Editing a minibinder against a Bacillus exonuclease domain

The target was an exonuclease domain-containing protein from the Bacillus cereus group, possibly just one domain of it: MDRDQFVLLDTETIGLTLTDQIIEISVIDLNGNILLNSLVKPTINIPAEAASIHGITNAMVHDAPSWKAIYKELREVTVGKTLLIYNDEYDIGMIENTCIANKIEFKNLRILNPNVL

The site spanned several strands and their neighboring loops, with hydrophobic residues beside an acidic patch. The starting binder had 84 residues and three helices: MTLEELLERHRRNAAEYAELFAAFLAEPGGSIPENAADFLTNMVQKDVFTMLLARGDVPGRLARRIRRRLRQIDRRERELLARQ

Folding the sequences together gives this model.
Amino acid sequence: MDRDQFVLLDTETIGLTLTDQIIEISVIDLNGNILLNSLVKPTINIPAEAASIHGITNAMVHDAPSWKAIYKELREVTVGKTLLIYNDEYDIGMIENTCIANKIEFKNLRILNPNVL
Amino acid sequence: MTLEELLERHRRNAAEYAELFAAFLAEPGGSIPENAADFLTNMVQKDVFTMLLARGDVPGRLARRIRRRLRQIDRRERELLARQ
């Protein structure tokens, strides 16, 4: 029960502002299995300056899955799990913002530090 | 469990730290102090990410992001220790 209660979550976003969207997301369990690793097509363009930093271009995300498809998969691989996130407040906020941008209801995700949410 | 106790266990594999998280959350009151949670998360992430890179079977973009995260985690750890 112990290792299977946790997954690592990590994202890449267009920029660093709270209005930006997720363009890449990964979920990895504590045994090193990659449960989700996908680009995400944003609803807005990726500025060239941002792409120069993270390496993800508009061309790369043009045919990527929508957030709707990815969020469904995210919920499936995180069911019953506590998320371990490098920057939990930022990444959870970006998931919420990306849901808003795609008109999808954000549902809370369990993180190790719940009093921050 | 105290922050010192968690620090002394940082050399253990991610499974032991995950068991400590679960045990800590199972207690009445059900939470971990914020600084301890950050430190434990960093240690588990370092363990799993280091193991993934050592395996060598991670897709290239993910491997590059993991390497960037490990650098950021190392920097954050130094900052946390400097606050003492």

All structures and outcomes here were predictions from modeled interfaces, not measurements. Each trial applied several edits to the working design, meaning the best sequence so far.

Trial 1. When introduced into the starting binder, F to I at position 49, R to Y at position 61 and L to N at position 62 greatly impaired predicted binding. In helix 3, Y61 still lay against target L39 and M60 but could not replace arginine's salt bridge to E24. In helix 2, I49 lost target L8. These losses apparently outweighed new hydrogen bonds from N62 to target E24 and N37.

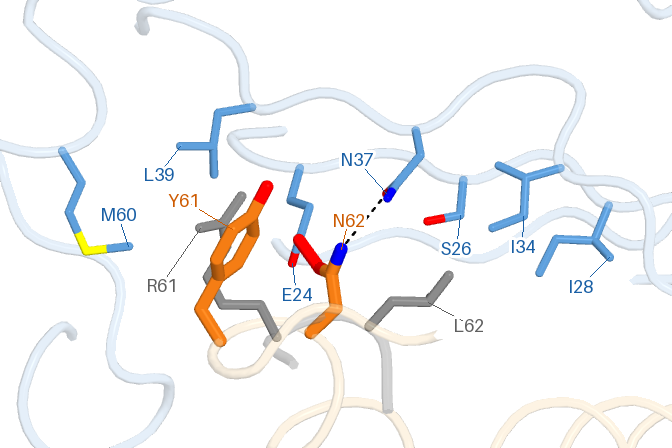
R to Y at position 61 and L to N at position 62 near target E24, N37 and M60, with old side chains gray, new ones orange and target residues blue. Only one of the repeated predictions is pictured each time, with dashes for its possible hydrogen bonds; only those that persist from model to model count as bonds in the text.

Trial 2. A to I at position 15, E to W at position 19, Q to N at position 45 and Q to M at position 72 left predicted binding about the same. I15 and M72 kept their respective target partners, R3 and Y86. W19 reached target M1, while N45 traded target Y86 for a hydrogen bond to the L84 backbone. Gains and losses may have canceled, and the starting sequence was retained.

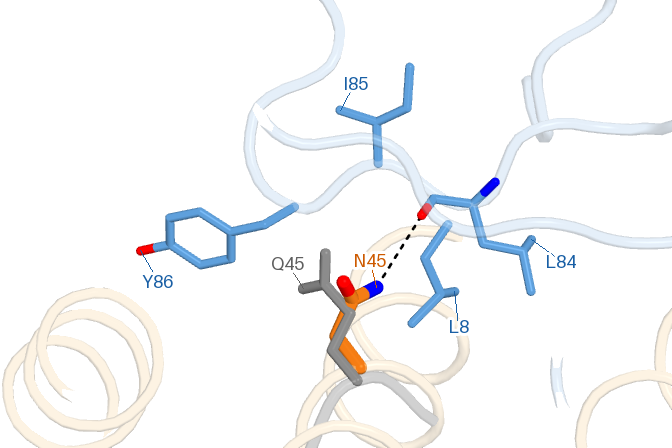
Q to N at position 45, with target L8, L84, I85 and Y86.

Trial 3. R to T at position 55, P to Y at position 59 and L to Y at position 62 sharply weakened predicted binding. Originally, R55 hydrogen-bonded to the target's G32 backbone and L62 rested against target I34 and N37. Two bulky tyrosines around the start of helix 3 may have fitted poorly, but the variant could not be placed reliably, so its contacts offered no explanation.

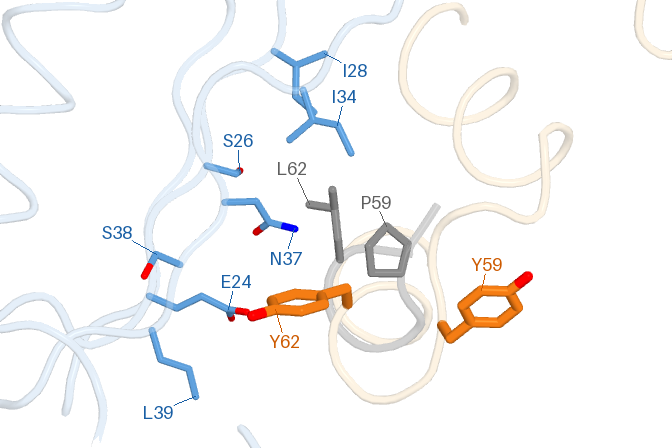
P to Y at position 59 and L to Y at position 62, near target I34, N37 and L39.

Trial 4. With A to V at position 14, Q to M at position 45, L to F at position 52 and R to F at position 65, predicted binding went down. V14 and M45 gained some packing. In helix 3, however, F65 merely touched target D10, where arginine had formed salt bridges to D10 and E24 and a hydrogen bond to S26. Leaving those acids beside a nonpolar ring was probably costly.

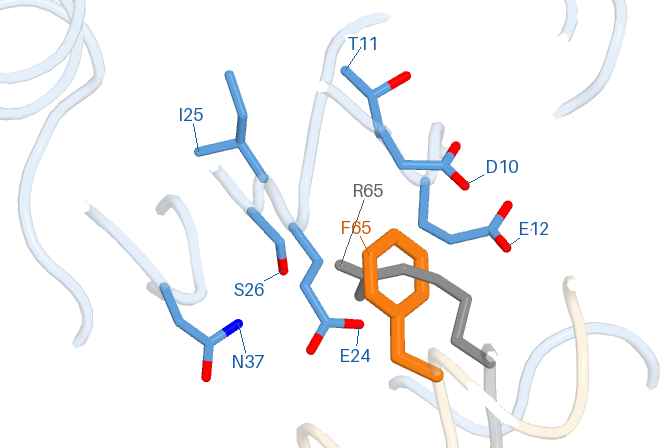
R to F at position 65, with target D10, E24 and S26.

Trial 5. The sequence containing A to I at position 22, E to R at position 34 and Q to F at position 45 was predicted to bind more tightly. In helix 2, F45 kept target L8 and Y86 and added L84 and I85, a hydrophobic cluster suited to an aromatic ring. R34 formed a salt bridge to target D88 and touched P114, while I22 in helix 1 reached target D2 and F6. Any of the three could have helped, and all entered the working design.

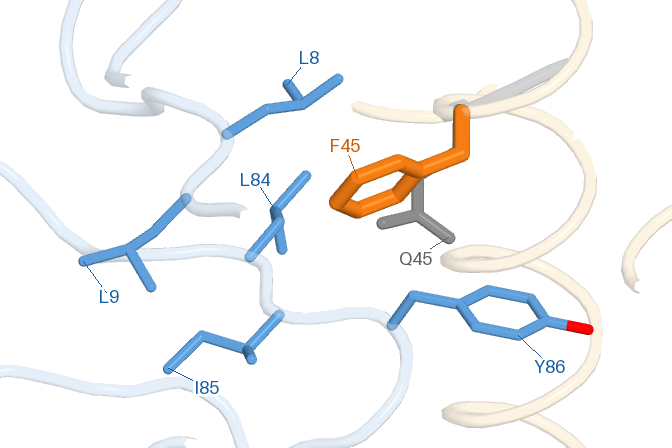
Q to F at position 45, among target L8, L84, I85 and Y86.

Trial 6. This trial evaluated F to I at position 49, I to V at position 73 and R to I at position 76, and predicted binding was far weaker. Both new helix 3 residues still touched target Y86, but I76 could not make arginine's hydrogen bonds to it. I49 also lost phenylalanine's light contact with target L8 and I28. Either loss could have contributed.

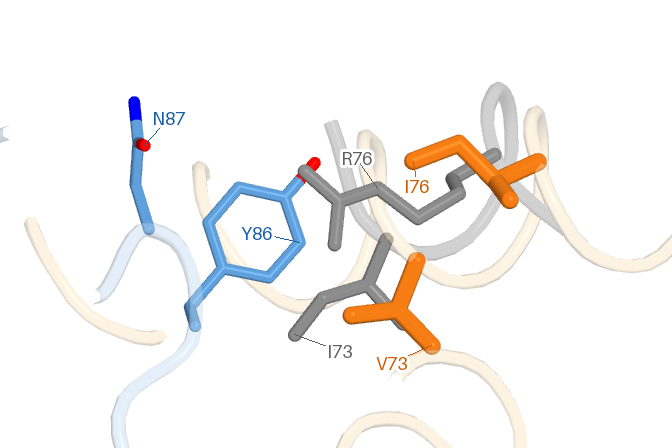
I to V at position 73 and R to I at position 76, beside target Y86 and N87.

Trial 7. Introducing A to Q at position 14, L to K at position 52, R to L at position 55 and R to E at position 69 severely impaired predicted binding. R69 had paired with target D10 and hydrogen-bonded to the T11 backbone. Glutamate put a negative charge beside that same acid, probably causing repulsion. L55 lost the hydrogen bond to target G32, and although K52 supplied one, it gave up target I28.

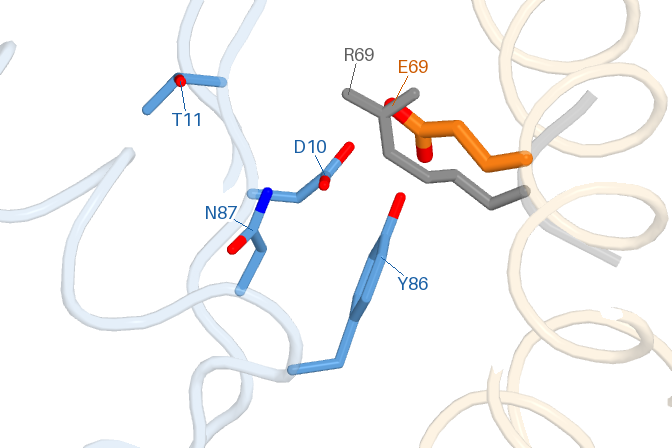
R to E at position 69, with target D10, T11 and Y86.

Trial 8. G to M at position 30, V to S at position 48, R to Q at position 55 and R to S at position 68 were predicted to make a much poorer binder. S68 lost the salt bridge to target E12, and Q55 lost the hydrogen bond to target G32. S48 still met target L8 and L30, but its hydroxyl likely suited those leucines less well than valine's methyl groups.

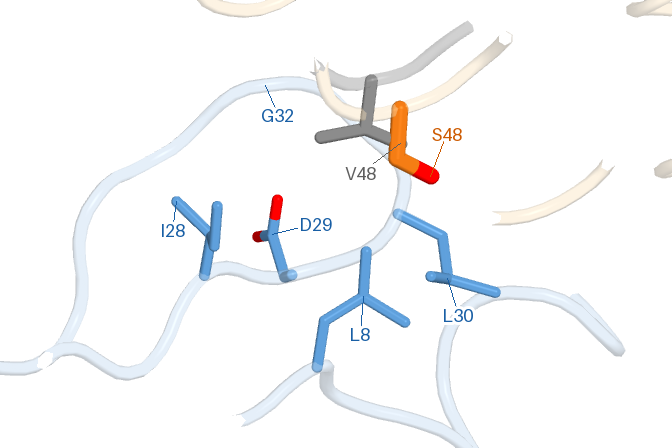
V to S at position 48, near target L8, I28 and L30.

Trial 9. I to V at position 22, V to L at position 48 and L to V at position 52 weakened modeled binding. The shorter V22 lost target D2, and V52 lost target G32. The longer L48 moved from target L8 and L30 to L84. Every edit preserved hydrophobic character, suggesting that size and shape mattered, although binder R34 also lost its salt bridge.

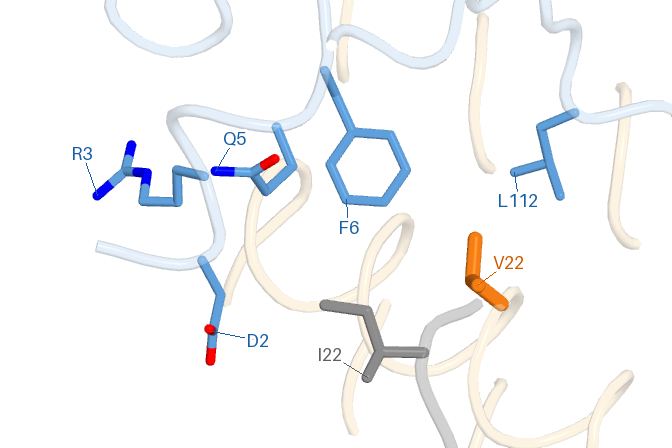
I to V at position 22, with target D2, R3 and F6.

Trial 10. With R to M at position 34, V to I at position 48 and R to K at position 61, predicted binding fell steeply. I48 kept valine's partners, but neutral M34 lost the salt bridge to target D88. K61 stayed against target L39 and M60 without pairing with E24. Lysine preserved the charge but perhaps lacked arginine's reach.

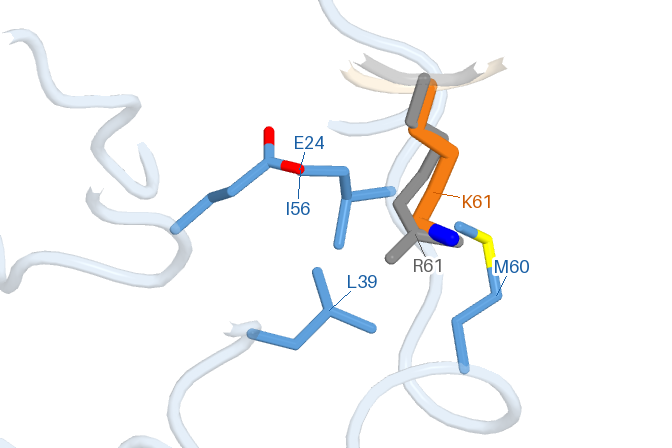
R to K at position 61, with target E24, L39 and M60.

Trial 11. The sequence containing I to P at position 32, R to E at position 34 and F to Q at position 45 was predicted to bind more loosely. Loop residue I32 had only grazed the target, so the two reversions seemed likelier causes. E34 lost target D88 and P114, and Q45 kept target L8 and Y86 but released L84 and I85.

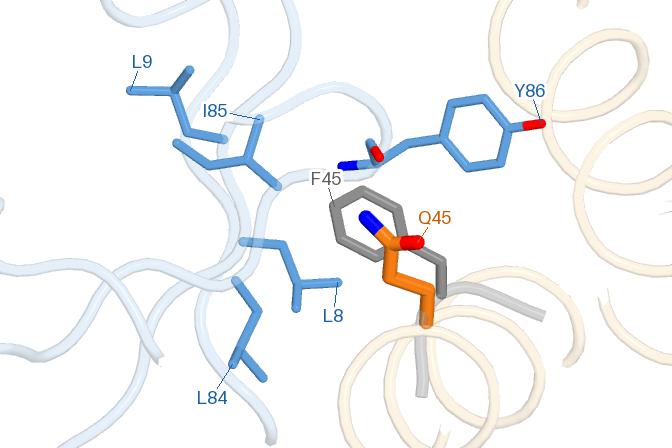
F to Q at position 45, with target L8, L84, I85 and Y86.

Trial 12. This trial combined I to P at position 32, R to E at position 34 and F to Q at position 45 with I to A at position 66, and predicted binding was far weaker than the working design's. The R34 salt bridge and some packing at position 45 vanished again. Only A66 distinguished this sequence from the previous one, yet neither residue at that position steadily touched the target. Isoleucine may have supported the binder's own fold.

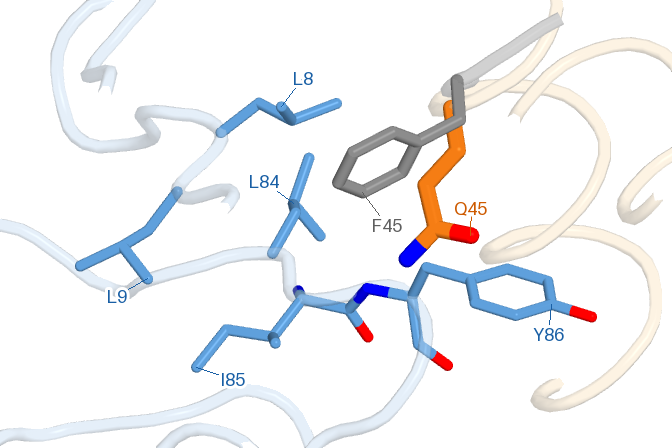
F to Q at position 45, beside target L8, L9, I85 and Y86.

Trial 13. When introduced together, F to L at position 21, D to E at position 38, T to I at position 41 and V to M at position 44 improved predicted binding. In helix 2, I41 settled against target L84 and P114, where threonine had made only glancing contacts, and M44 added target L30 to L84. L21 retained target F6 and L112, while E38 had no steady partner. Fuller hydrophobic coverage plausibly explained the gain, and all four edits joined the working design.

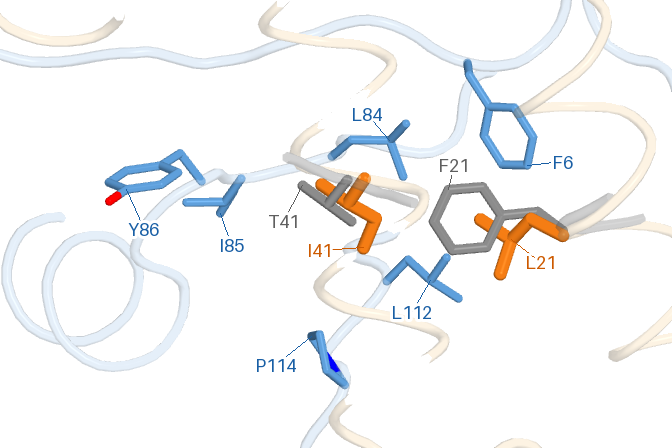
F to L at position 21 and T to I at position 41, with target F6, L84, L112 and P114.

Trial 14. L to F at position 21, M to V at position 44, F to Q at position 45 and I to M at position 73 were predicted to leave a far poorer binder. V44 and M73 kept the existing partners, but F21 lost target F6. Q45 hydrogen-bonded to the target backbone at L84 and Y86, which apparently did not repay the loss of the ring's broad packing.

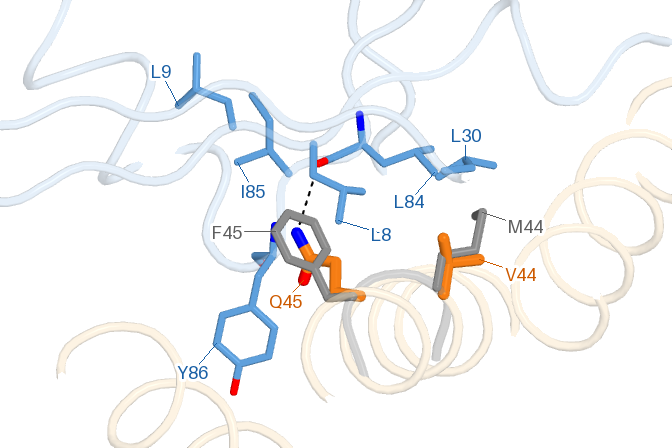
M to V at position 44 and F to Q at position 45, near target L8, L30, L84 and Y86.

Trial 15. I to R at position 22, V to M at position 58, R to I at position 69 and I to K at position 73 weakened predicted binding. R22 gained a hydrogen bond to the target's D4 backbone but left M1, D2 and R3. M58 only brushed target I34, and K73 kept target Y86. I69 could form neither the salt bridge to target D10 nor the hydrogen bond to T11, again suggesting a preference for arginine there.

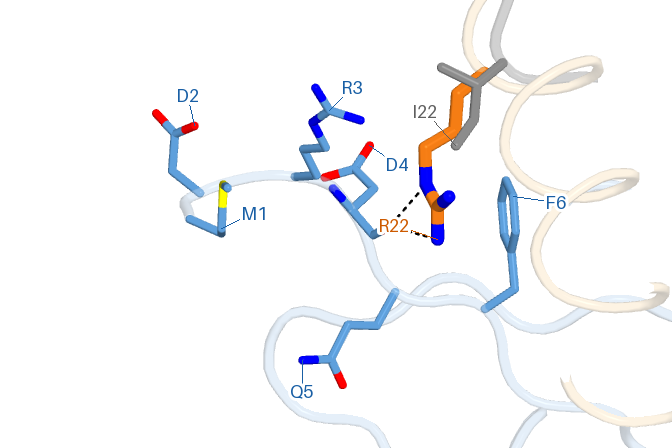
I to R at position 22, beside target M1 through F6.

Trial 16. With I to A at position 22, R to E at position 34 and F to N at position 45, predicted binding dropped far below the working design's. A22 retained only target D2, and E34 lost the hydrogen bond that arginine now made to target N115. N45 touched target L8 and bonded to the L84 backbone but missed L9, I85 and Y86. All three shorter side chains probably covered too little surface.

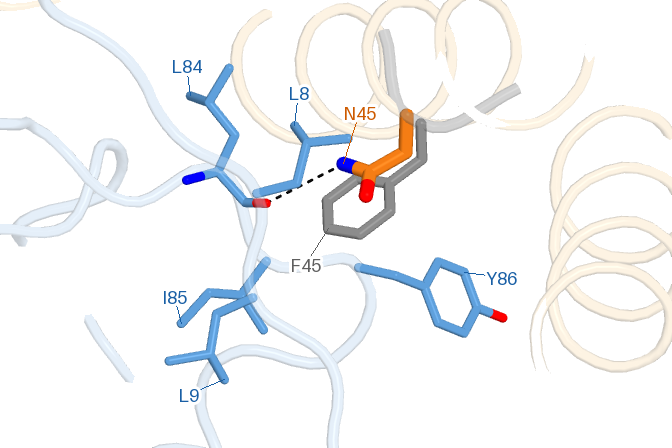
F to N at position 45, with target L8, L9, L84 and Y86.

The best design came from trial 13 and also carried the edits of trial 5. It was predicted to bind far better than the start, with a confidently modeled interface: MTLEELLERHRRNAAEYAELLIAFLAEPGGSIPRNAAEFLINMMFKDVFTMLLARGDVPGRLARRIRRRLRQIDRRERELLARQ

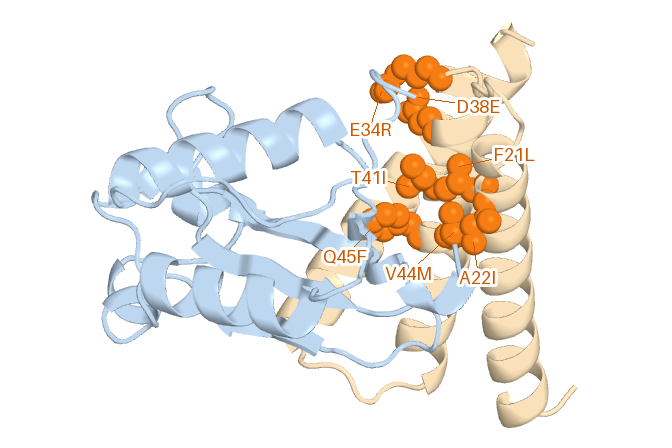
The final complex, with the target pale blue, the binder pale orange and side chains that differ from the start as orange spheres.

Because edits came in groups, preferences at single positions remained inferences. The predictions favored broad hydrophobic contact from binder helix 2: an aromatic F45 against target L8, L9 and L84 to Y86, supported by nonpolar I41 and M44 and suitably sized V48 and L52. In helix 1, they favored aliphatic L21 and I22 around target F6.

They also favored binder arginines at positions 61, 65, 68 and 69, facing target D10, E12 and E24, and at positions 34 and 55 for hydrogen bonds to target loops. They disfavored sets of edits that replaced these arginines, placed an acid beside target D10, swapped F45 for a polar amide or trimmed binder I66 to alanine.